The target is armadillo repeat-containing protein 8 isoform X1 from Gymnodraco acuticeps, possibly a single domain of it.

Target sequence: MLPTCLHTESLLLPLLIRQHIDQIMSSHGKQILQAVTLILEAEHSVEVKEQTLCILANIADGNTAKEILMTNDDMLQKIKYYMGHSNVKLQLAATFCVSNLIWNEEDVQAVVSSDCSPKGQHSSGSQERQDKLREMGFVDILHKLTQASDPNLCDRAKTAMQQYLA

Starting minibinder: NEFAEEIMDLFDELFDFASTGASEEERDKFAKKMRKKSAKLAKKVDDSDIDEVEKAALKKLQKLFLLMFRVFMAALENQ

All structures and outcomes here are computed predictions, and none has been tested experimentally.

Bearing V71A, the binder is predicted to bind less strongly than the template (the best design so far, initially the starting sequence). V71, in the binder's third helix, rests against target Q51 and I55, whereas alanine only grazes I39 and I55. Binder V53 and L64 also lose their contacts with target L13 and N58. Removing two methyl groups probably leaves a largely hydrophobic site underfilled. The template keeps V71.

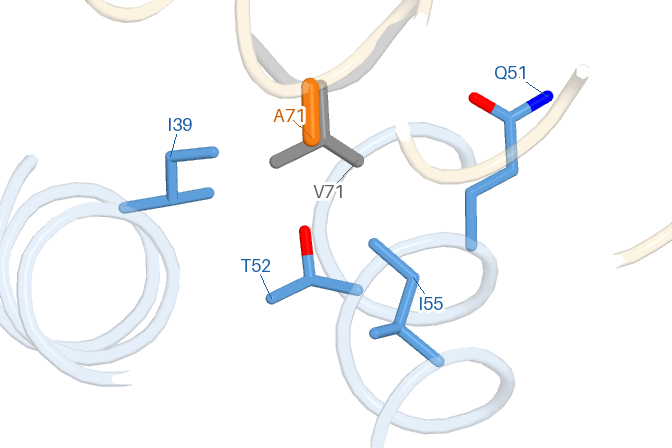
V71A beside target I39, Q51, T52 and I55, with the old side chain in gray, the new one in orange and target residues in blue. Each close-up shows one of several predicted models, with close polar atoms joined by dashes; a bond that most other predictions lack is treated as absent in the text.

For F15S with L64G, the predicted binding outlook is strongly negative. In the template, F15 in the first helix lies against target H28, Q31 and I32 and has a backbone hydrogen bond with Q31, while L64 in the third helix meets target N58. The mutant cannot be placed reliably on the target. Both changes strip away nonpolar surface, and glycine may also loosen the helix, so either could be responsible. Neither is kept.

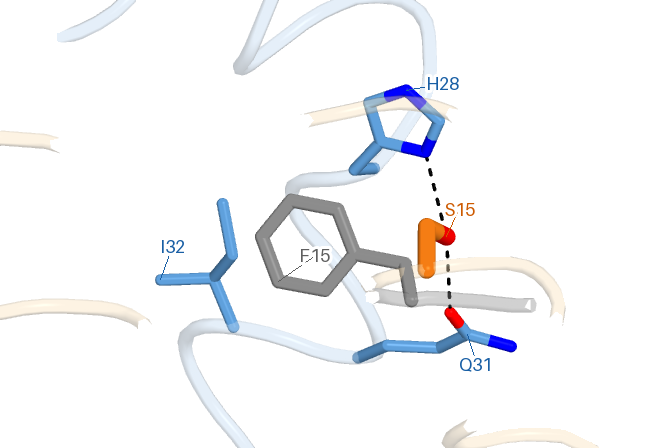
F15S with target H28, Q31 and I32.

If F15N and Q79W are made, the binder is expected to bind far worse. Asparagine replaces the ring that covers target H28, Q31 and I32, and tryptophan replaces the binder's C-terminal residue, which only brushes target L38. Again no dependable binding arrangement emerges. The ring looks like the greater loss, but this pair cannot establish that. The template stands.

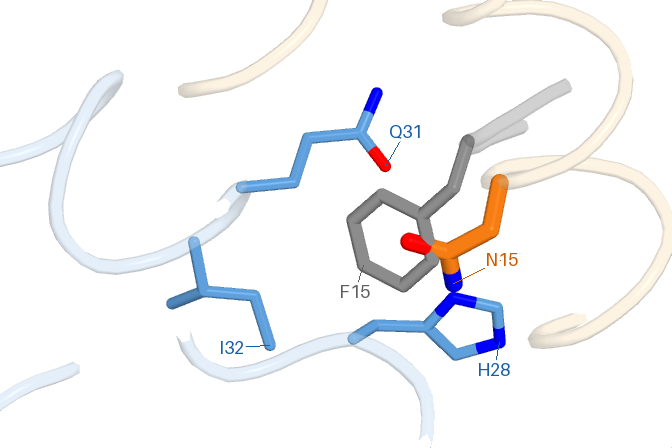
F15N with target H28, Q31 and I32.

On this prediction, F15Q would make binding much weaker. This time position 15 changes alone, and that is enough to leave the binder's placement uncertain. Glutamine has reach and can form hydrogen bonds, but it apparently cannot replace a broad nonpolar face against target H28, Q31 and I32. The same deficit could account for the serine and asparagine mutants. F15 stays.

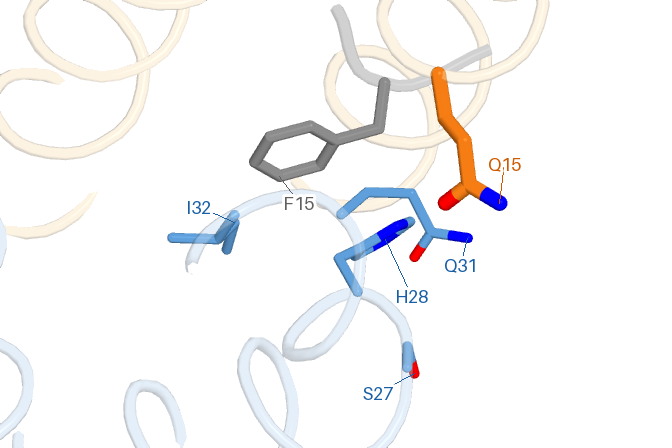
F15Q with target S27, H28, Q31 and I32.

If the binder takes on F72Y, its engagement with the target is predicted to be severely impaired. F72, in the third helix, sits against target Q31, I32 and A35. Tyrosine keeps the A35 contact and hydrogen-bonds to the backbone of Q31 and I32, while binder S19 loses its hydrogen bond to Q31. Those target backbone groups belong to a helix and probably have partners already, so the new bonds may not repay the cost of burying a hydroxyl in a tight spot. The change is dropped.

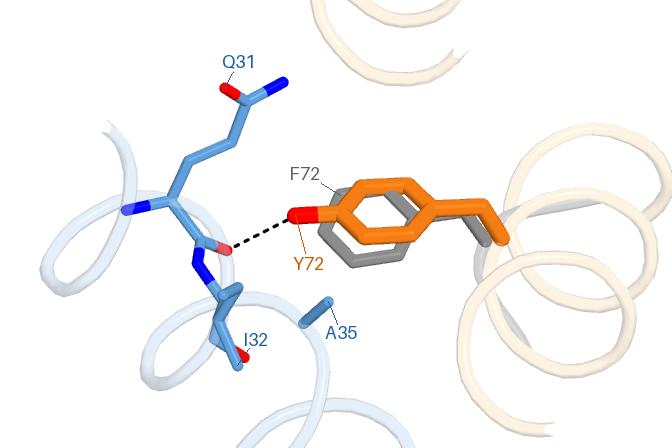
F72Y with target Q31, I32 and A35.

With R70F, the binder is modelled as binding more strongly. Arginine at this third-helix position hardly reaches target Q51, but phenylalanine lies against both V48 and Q51. Neighboring binder V71 gains a contact with target I39, although the hydrogen bond from binder S19 to target Q31 goes. The ring plausibly extends the hydrophobic interface over V48, which a flexible, charged side chain left uncovered. R70F enters the template.

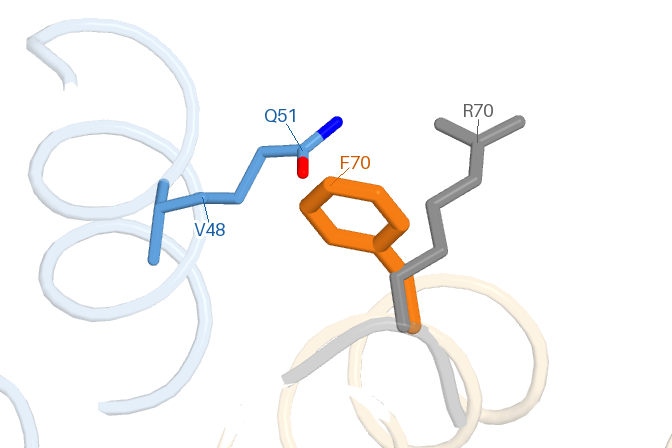
R70F with target V48 and Q51.

For F72I, the computed binding outlook is about neutral. Where the ring meets target Q31, I32 and A35, isoleucine makes only a glancing contact with A35, and binder V71 loses target I39. The thinner contacts do not explain why binding holds up. Taken with F72Y, the result suggests that this site tolerates a smaller hydrophobic side chain more readily than an added hydroxyl. The template retains F72.

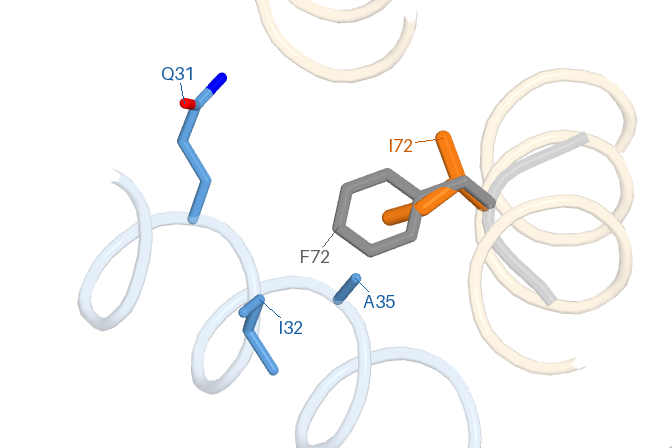
F72I with target Q31, I32 and A35.

If L61A and F70Y are made, the binder is expected to bind about equally well. Alanine at third-helix position 61 still touches target H20, as leucine does, and Y70 keeps target Q51 but gives up V48. Binder F11, A56 and L58 pick up target H28, L13 and H20, respectively. In exchange, binder M8 loses H20, L64 loses N58, and F15 loses its backbone hydrogen bond with Q31. These gains and losses may roughly cancel, though the effect of each change is unresolved. Neither is carried forward.

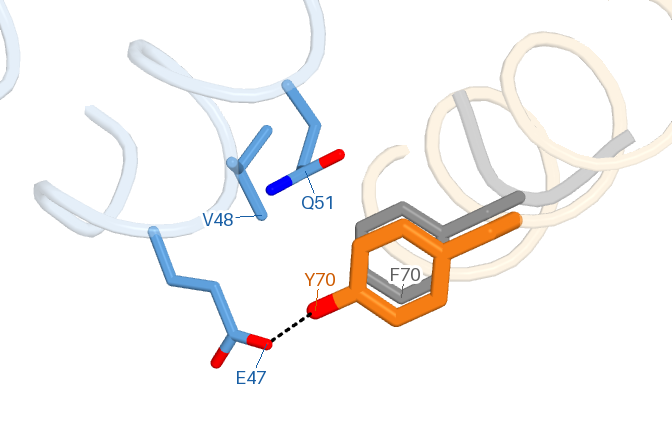
F70Y with target E47, V48 and Q51.

By prediction, A56P with L64A would make binding far weaker. In the template, binder A56 just skims target L13 and L64 contacts target N58, whereas the mutant has no trustworthy position on the target. Proline lacks the backbone NH needed for helical hydrogen bonding and may distort the third helix, while alanine removes most of the leucine's bulk. Their effects cannot be separated, and the template is unchanged.

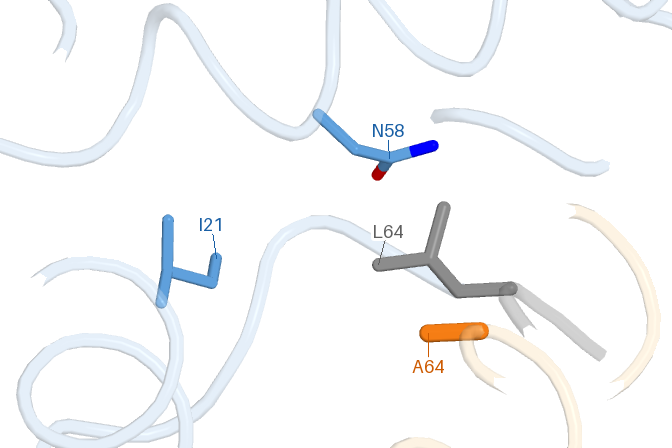
L64A with target I21 and N58.

If the binder takes on V71N, its modelled engagement will likely be greatly impaired. Valine now nestles among target I39, Q51, T52 and I55, and with asparagine the complex becomes too uncertain to interpret. The two residues are similar in size, so the likely problem is an amide between two isoleucines. Together with V71A, this points to a site that needs both bulk and hydrophobicity. V71 remains.

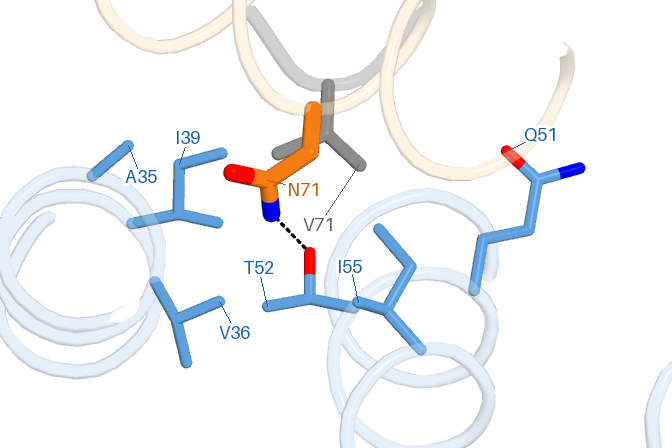
V71N with target A35, V36, I39, Q51, T52 and I55.

Carrying A4E and L67P, the binder is predicted to bind much less strongly. In the first helix, glutamate makes fuller contact with target H20 than alanine does. In the third, L67 touches target Q51 and C54, while proline touches Q51 and I55. Binder V53 and V71 lose target L13 and I39. A proline in the middle of this interface helix could shift contacts on both sides of it, though a cost from A4E cannot be excluded. Both changes are discarded.

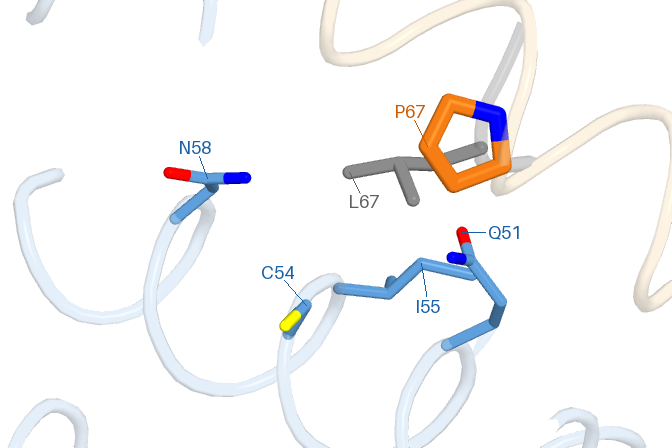
L67P with target Q51, C54, I55 and N58.

For L67R with F69L, the predicted binding outlook is positive. Arginine preserves the leucine's contacts with target Q51 and C54, adds I55, and hydrogen-bonds to Q51 and N58. Binder L61 and L64 also gain target I17 and I55. Arginine seems suited to this mixed surface, with an aliphatic stem for the nonpolar part and a guanidinium tip for the two amides. Binder position 69 has no persistent target contact with either side chain, so the contacts point toward R67, but an indirect benefit from L69 is possible. Both join the template.

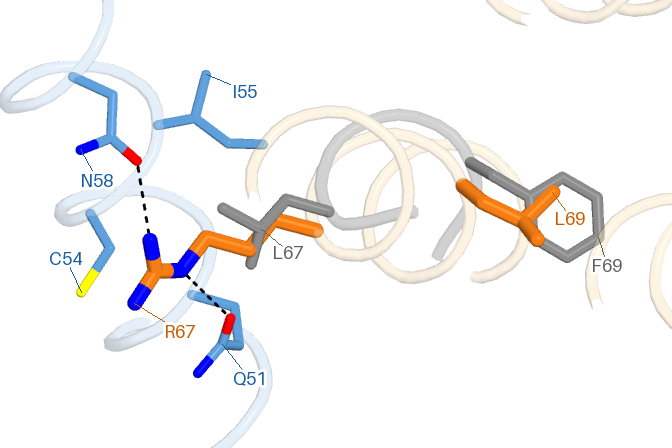
L67R and F69L with target Q51, C54, I55 and N58.

If K60R is made, the binder is expected to bind about as well as before. K60, in the third helix, has no lasting target contact in this template. Arginine reaches target I17 and forms a salt bridge with target D61, but binder L61 loses I17. One I17 contact thus replaces another, and the salt bridge may be too exposed to water to add much. K60 is retained.

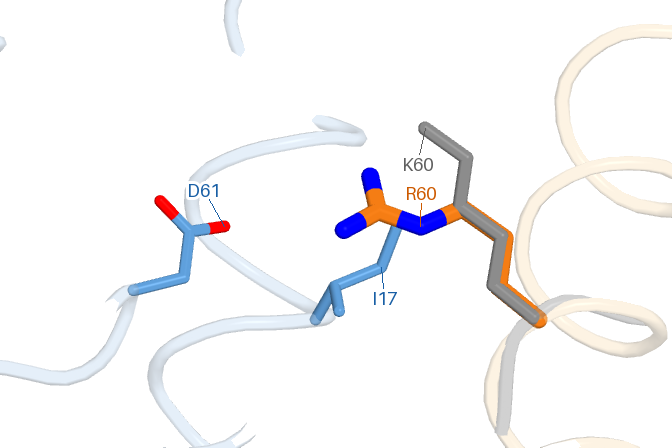
K60R with target I17 and D61.

On this prediction, M8G with N78H would weaken binding. M8, in the first helix, spans target H20, Q23 and I24, and glycine holds none of them. Near the binder's C terminus, histidine still touches target H44 but lacks the asparagine's hydrogen bond to it. Binder A4 and L61 lose target H20 and I17, while A56 gains L13. Each change removes a plausible anchor, so either or both may be costly. The template stays as it is.

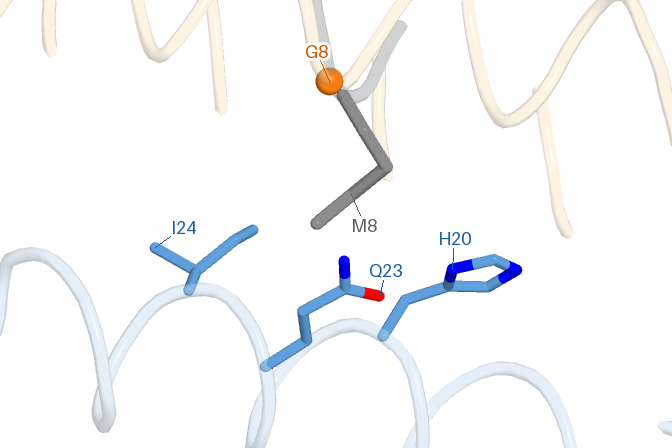
M8G with target H20, Q23 and I24.

Should the binder take on F15W, its predicted engagement will be impaired. Tryptophan keeps the phenylalanine's contacts with target H28 and I32 and the backbone hydrogen bond with Q31, and it extends over Q31 and A35. Binder A57 gains target L16, but F72 loses I32 and L61 loses I17. The larger ring may crowd the patch it shares with F72. Since the polar replacements also fare badly, this site seems to favor a hydrophobic group of about phenylalanine's size. F15 is kept.

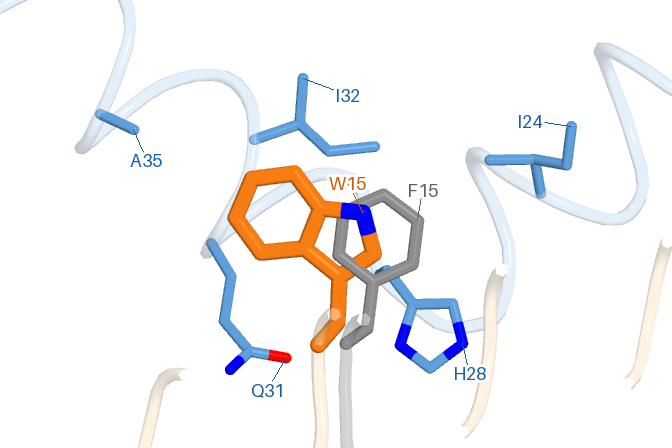
F15W with target I24, H28, Q31, I32 and A35.

Bearing A56E and L61I, the binder is computed to bind with roughly unchanged strength. Glutamate reaches target L13 where alanine has no consistent contact, and isoleucine keeps the leucine's contact with H20 but not I17. Binder F15 trades its backbone hydrogen bond with target Q31 for a packing contact. Binder V53 and A57 gain target L12 and L16, while A4 and V71 lose H20 and I39. The interface appears to rearrange without net benefit, and neither change is adopted.

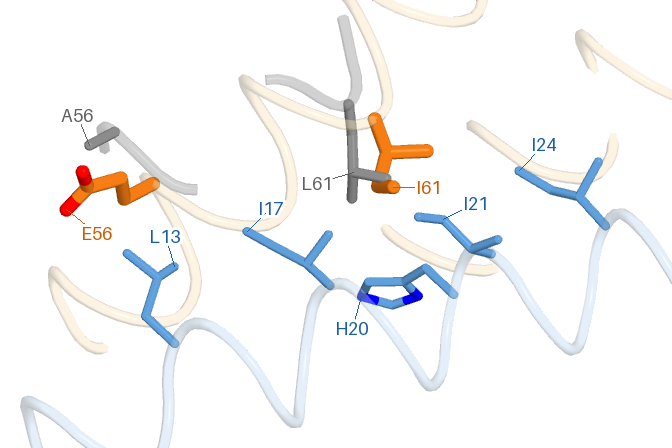
L61I and A56E with target L13, I17, H20, I21 and I24.

The best design overall carries L67R, F69L and R70F. It is predicted to bind far better than the starting design, and its interface is modelled with confidence.

Final sequence: NEFAEEIMDLFDELFDFASTGASEEERDKFAKKMRKKSAKLAKKVDDSDIDEVEKAALKKLQKLFLRMLFVFMAALENQ

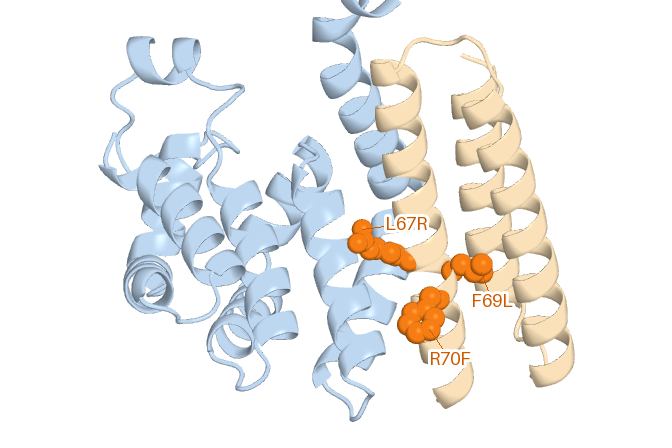
The final complex, with the target in pale blue, the binder in pale orange and the side chains that differ from the start as orange spheres.

For this target, the predictions favor a binder that presents two helices with well-fitted hydrophobic side chains. The clearest anchors are binder F15, against target H28 and I32, and binder V71, among target I39, Q51, T52 and I55. Binder F72 and M68 help cover target I32, and isoleucine is tolerated at 72. An aromatic ring at binder position 70 usefully extends the interface over target V48. Arginine at 67 appears to suit target Q51 and N58, although it is tested only together with F69L.

With less certainty, the predictions favor keeping binder M8 over target H20, Q23 and I24, binder L64 against target I55 and N58, and the hydrogen bond from binder N78 to target H44. Binder positions 60 and 61 look more permissive. The predictions argue against polar side chains at binder positions 15 and 71, tryptophan at 15, alanine at 71 and tyrosine at 72. Proline and glycine within the interface helices also look unfavorable, though each appears only in paired changes.